# Substitutions in a minibinder against a molybdate transport regulator

The starting design is a 64-residue minibinder that lays its first strand alongside a strand of the target and rests its helix against a helical surface. The target is a molybdate transport system regulatory protein from Pseudomonadota, or possibly one domain of it.

Target sequence: MHRLDLKIRLHCGADIAIGPGKADLLEAIRQTGSISAAARSLGMSYRRAWLLVETMNRCFKEPLVTTLAGGRHGGGTQLTEVGVHVLRRYRDLCDQALAAVQDGLDDLGALLADPTR

Starting binder: EEEPKMRLEIELKDDEGNTFTAFLNIYKDGTPTVSEMKFKPKSGKSEAFLKLFLLVLKAIKMEF

In silico complex, binder last:
Amino acid sequence: MHRLDLKIRLHCGADIAIGPGKADLLEAIRQTGSISAAARSLGMSYRRAWLLVETMNRCFKEPLVTTLAGGRHGGGTQLTEVGVHVLRRYRDLCDQALAAVQDGLDDLGALLADPTR
Amino acid sequence: EEEPKMRLEIELKDDEGNTFTAFLNIYKDGTPTVSEMKFKPKSGKSEAFLKLFLLVLKAIKMEF
Repeated sequence: MHRLDLKIRLHCGADIAIGPGKADLLEAIRQTGSISAAARSLGMSYRRAWLLVETMNRCFKEPLVTTLAGGRHGGGTQLTEVGVHVLRRYRDLCDQALAAVQDGLDDLGALLADPTR
Repeated sequence: EEEPKMRLEIELKDDEGNTFTAFLNIYKDGTPTVSEMKFKPKSGKSEAFLKLFLLVLKAIKMEF
């Protein structure tokens, strides 16, 4: 089985609404409760992480990330319910698409004639 | 009235460095329409493009 790297990006006009990097950022925010900690864990600057969050929040009808004053973790940054749903569905889509592509490529590749023939 | 519901960019890269990129418009019924394709062969095999393209289309239809 060949190793494939699959990247899917959903476009919002000239912006990317969600893709591999933004999905990783959402996951890191979910686990840490902080944009700053999430950015550090991913090796990106806080400014870049904040801009990616701002872009995602503009691209969807409801924000994916919000700041809760005195909420669950006392003013931390959290995914909204929509944000959790978008992250989960995006990752499920990518996993299923990759599996289907990999499986089909192995089958069809075994049937293809050698191009040097 | 005929705007796509989604615009997708799909990039596949294999272990040999062959890269296939497709840009797709997905309409309300889930049917994809390809708007642009790019293929960067590394191994020099031209058939890899068609193979990857057909697999991507099949996989997307099965997911949508």

Binder R7, E9, E11 and K13 form backbone hydrogen bonds with target H11, R9, K7 and D5, respectively. On the binder helix, K51, L52 and L55 gather around target L105, while E63 meets target L93 and Q96. All structures are predicted, and each outcome comes from comparing computed interfaces, not from measurement. Residues below belong to the binder unless assigned to the target.

## The strand's end and the helix face

D14N gives a poorer predicted binder. Either side chain only grazes target R3 and L4, and E63 loses its contact with target L93. Removing a negative charge near the arginine may matter, but the local contacts offer no clear explanation.

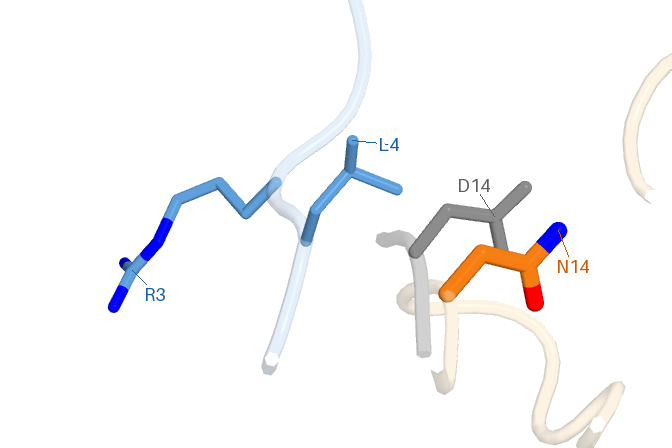
D14N beside target R3 and L4, with the old side chain gray, the new one orange and target residues blue. Throughout, dashed lines are the polar contacts of just the one model drawn; the text goes by what most predictions agree on, which may be fewer bonds.

With K51M and L55Y together, the design is a poorer predicted binder than the start. Both original residues lean on target L105. M51 merely brushes target L108, and Y55 lies against target G104 and L108. Leaving the original leucine less covered is a plausible cost.

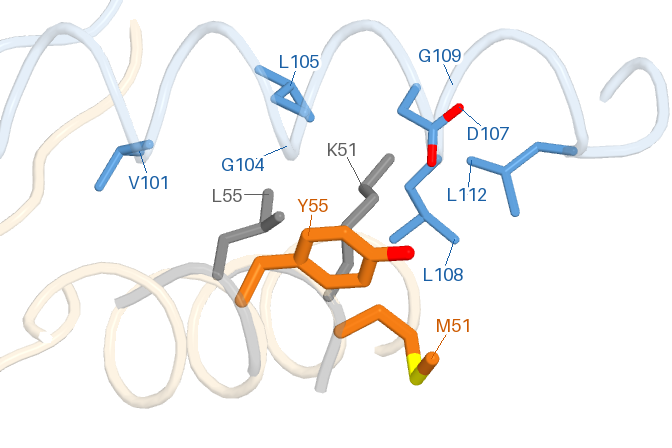
K51M and L55Y near target G104, L105 and L108.

A48L makes a better predicted binder, which becomes the incumbent, the best design so far. Alanine has no lasting contact, whereas leucine reaches target L105 and L108, probably burying more of this nonpolar patch.

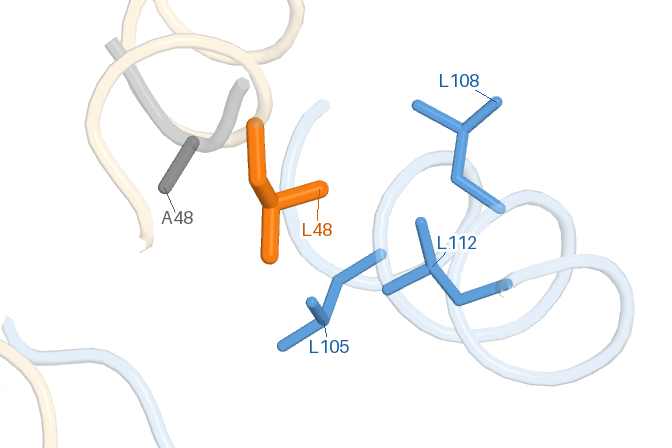
A48L with target L105, L108 and L112, the old binder superimposed on the new pose.

## The paired strand and the adjoining helix

Adding E3I, L8F and K45S yields a better predicted binder, and all three are carried forward. Positions 3 and 45 make no steady contact before or after. F8 keeps the leucine's contact with target L10 and adds target I8, while F23 and V56 newly meet target H11 and L6, respectively. The larger ring may fill the nonpolar space better, although its effect is not isolated.

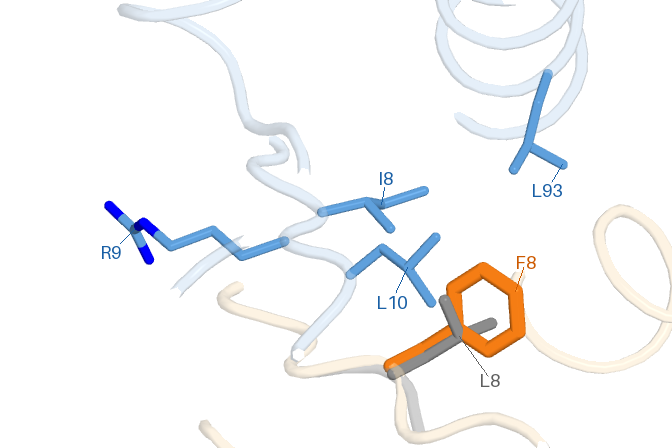
L8F among target I8, R9, L10 and L93.

The design carrying S35T and L52M is a poorer predicted binder. Position 35 stays out of the interface. L52 nestles among target L4, V101 and L105, which methionine only skims, suggesting that the flexible chain fits less snugly. F8 gains target L93, but E63 loses it and F23 leaves target H11.

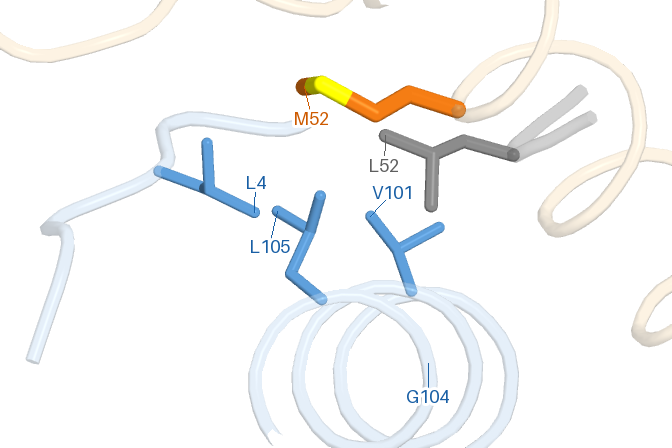
L52M with target L4, V101 and L105.

E11L, D14A and L55K produce a far poorer predicted binder. It cannot be placed reliably on the target, so its contacts are unknown. In the incumbent, E11 pairs through its backbone with target K7, D14 grazes target R3 and L4, and L55 covers target A100 and V101. A lysine on that nonpolar surface could be costly, as could removing two acids near basic target residues.

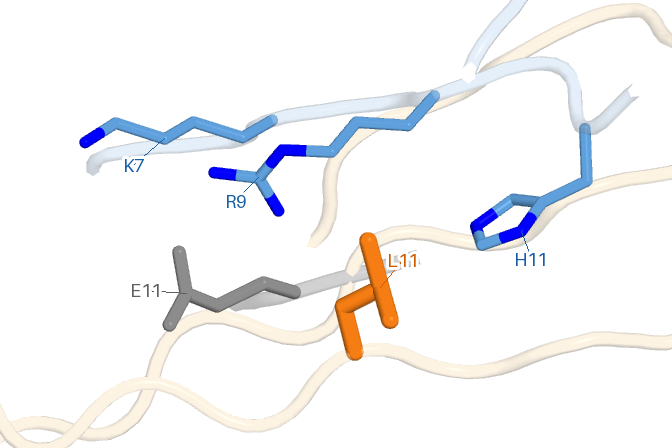
E11L near target K7, R9 and H11, the variant superimposed on the earlier pose.

Combining I10V, L12P and E63N also gives a far poorer predicted binder. V10 gains target I8, but P12 retains only target L6 where leucine also reaches V101. N63 touches target Q96 while giving up the salt bridge to target R89 and the contact with target L93. Both that loss and proline's poor fit to strand geometry could contribute.

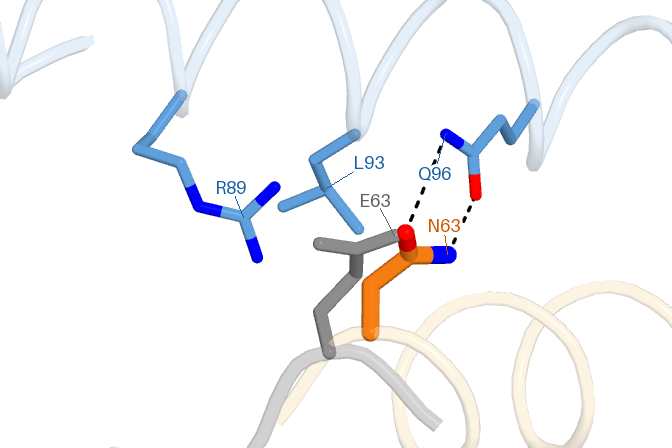
E63N facing target R89, L93 and Q96.

E9G alone leaves a poorer predicted binder. The backbone bond to target R9 survives, but the salt bridge to it, the hydrogen bond to target H11 and the packing against both disappear, and the pose shifts. The glutamate side chain thus appears to help position the strand, which glycine may also make more flexible.

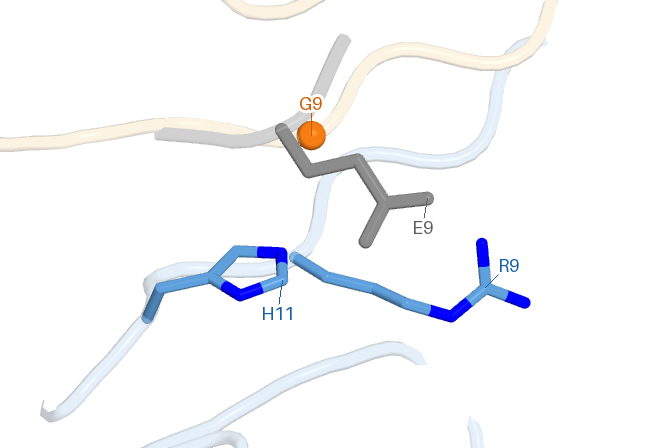
E9G opposite target R9 and H11.

With E11Q, L52I and A59Y, the design is a poorer predicted binder. Q11 removes a like-charge pairing with target D5, and Y59 extends from target A97 to Q96 and A100. However, I52 trades target L4 and V101 for G104 and L108, V56 and I60 lose nonpolar contacts, and E63 loses its salt bridge. These losses may outweigh the gains.

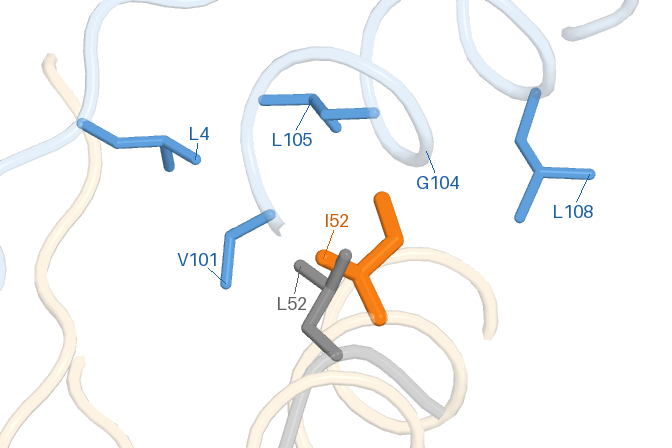
L52I among target L4, V101, G104, L105 and L108.

F8V, E9D and F23L together make a far poorer predicted binder. D9 preserves the glutamate's kinds of contact with target R9 and H11, but V8 loses target I8, and L23 scarcely reaches target H11. Losing two aromatic rings is a plausible cause, though the shorter acid cannot be excluded.

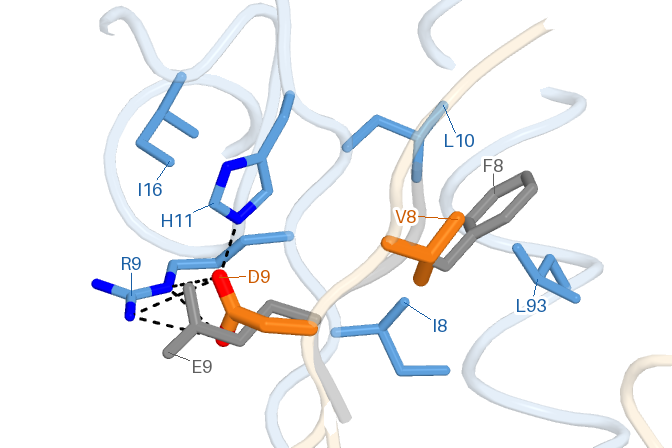
F8V and E9D along target I8, R9, L10 and H11.

I10F with D15Q gives a comparable predicted binder, so the incumbent stands. F10 engages target I8, where isoleucine only brushes target L6 and K7. Q15 bonds to the backbone of target M1, replacing the backbone bond from D15 to target R3. These and other exchanges seem to cancel.

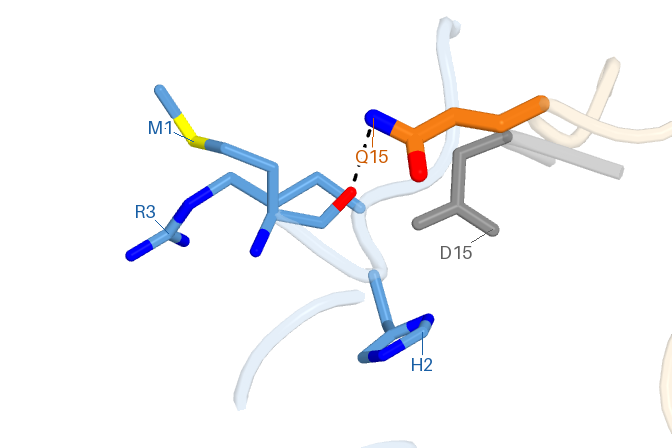
D15Q beside target M1, H2 and R3.

R7K and F49L yield a better predicted binder, and both join the incumbent. K7 keeps the backbone bond to target H11, and L49 lightly touches target L4, where phenylalanine has no steady contact. These local changes explain little. Elsewhere, F8 gains target L93, I10 gains target I8, I60 gains target A97, and E11 is no longer close to target D5, suggesting better seating overall.

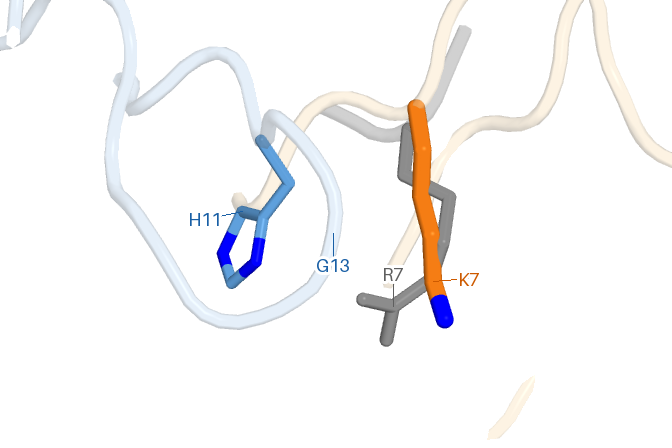
R7K near target H11 and G13.

## Around target L6 and the neighboring helix

The design with T19I, E36D and V56I is a poorer predicted binder. Positions 19 and 36 remain outside the interface. I56 adds target A97 and V101 to the valine's contact with target L6, but I10 and I60 lose target I8, and I60 also loses target A97. The extra bulk may displace these neighbors.

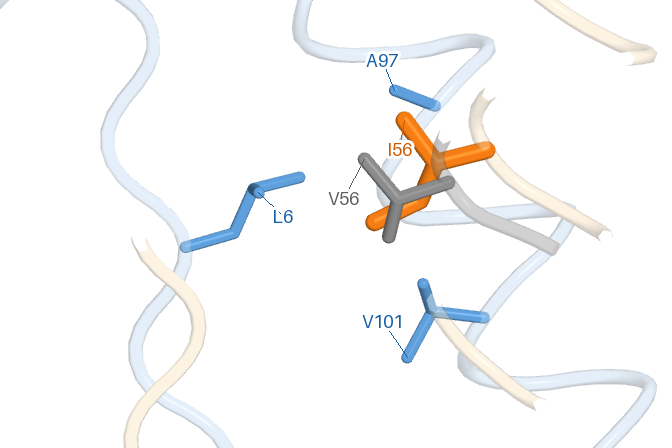
V56I with target L6, A97 and V101.

L12K makes a far poorer predicted binder. Leucine rests on target L6, whereas the lysine variant has no dependable placement. A charge is probably hard to accommodate on this nonpolar face of the strand.

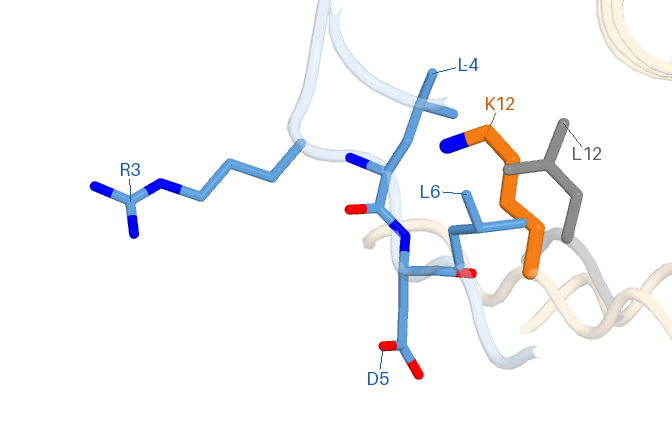
L12K near target L4, D5 and L6, the variant superimposed on the earlier pose.

Pairing L12R with D15Q likewise gives a far poorer predicted binder. Its position on the target is uncertain. In the incumbent, L12 meets target L6, while D15 lies against target H2 and R3 and hydrogen-bonds to the latter. Because D15Q is tolerated alongside I10F, and lysine at position 12 is damaging alone, arginine is the likelier cause.

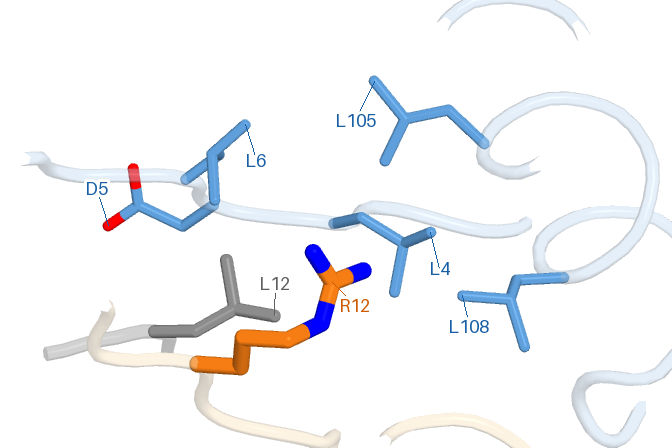
L12R with target L4, D5, L6, L105 and L108.

M6E, V56I and E63R result in a far poorer predicted binder. E6 hardly reaches target L10, against which methionine sits, while position 56 loses target L6 and I60 loses target I8. R63 only grazes target Q96, forfeiting target L93 and the salt bridge to target R89. An acid beside leucine and an arginine near arginine both look unfavorable, but their effects are not separated.

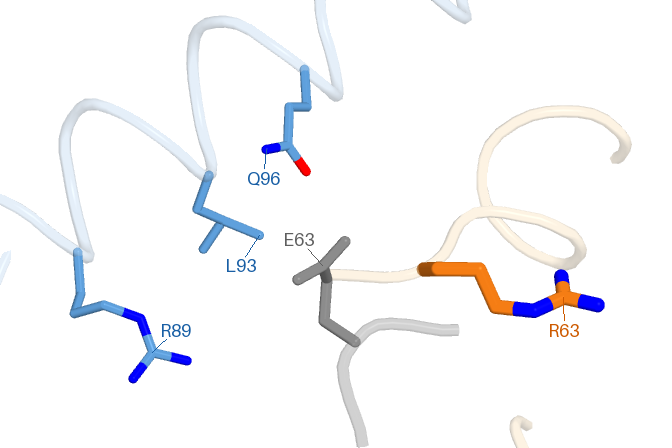
E63R facing target R89, L93 and Q96.

V56I by itself gives a poorer predicted binder. Isoleucine again keeps target L6 and adds target A97 and V101, while I10 and I60 lose target I8 and I60 loses target A97. One added carbon appears sufficient to disturb the surrounding fit, even as the substituted residue gains contacts.

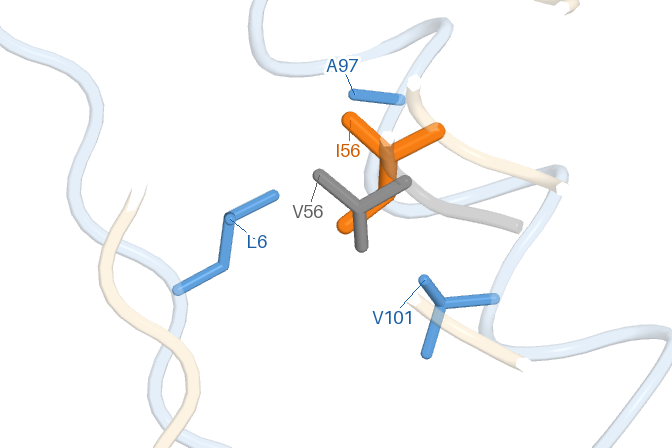
V56I among target L6, A97 and V101.

## The interface as a whole

The best design carries E3I, R7K, L8F, K45S, A48L and F49L. It is a far better predicted binder than the start, with a confidently modelled interface.

Final binder: EEIPKMKFEIELKDDEGNTFTAFLNIYKDGTPTVSEMKFKPKSGSSELLLKLFLLVLKAIKMEF

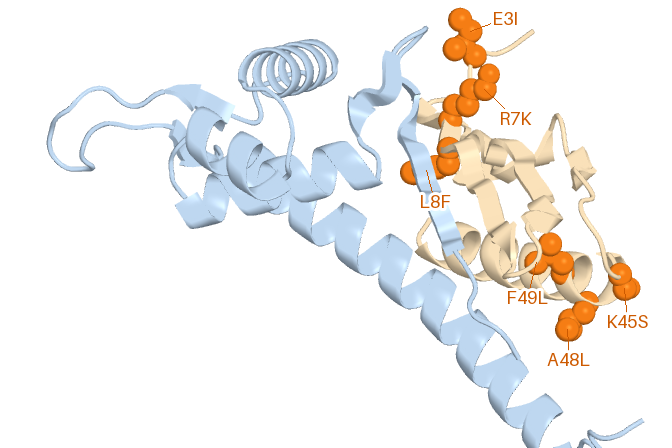
The final complex, with the target pale blue, the binder pale orange and side chains that differ from the start as orange spheres.

The predictions favor a strand that pairs with the target through the backbone at positions 7, 9, 11 and 13. Its nonpolar face, formed by M6, an aromatic F8, I10 and L12, covers target L6, I8 and L10. Acids suit the polar margins: E9 at target R9 and H11, and E63 at target R89.

On the helix, they favor leucines at 48 and 52, a compact valine at 56, and I60 against target I8, L93 and A97. L52 covers target V101 and L105, while L48 meets target M1 in the final pose. They disfavor a positive charge at 12, glycine at 9 and isoleucine at 56. Less certainly, because these come with other substitutions, they argue against proline at 12, smaller side chains at 8 and 23, charges at 6 or 55, and removing the acid at 63.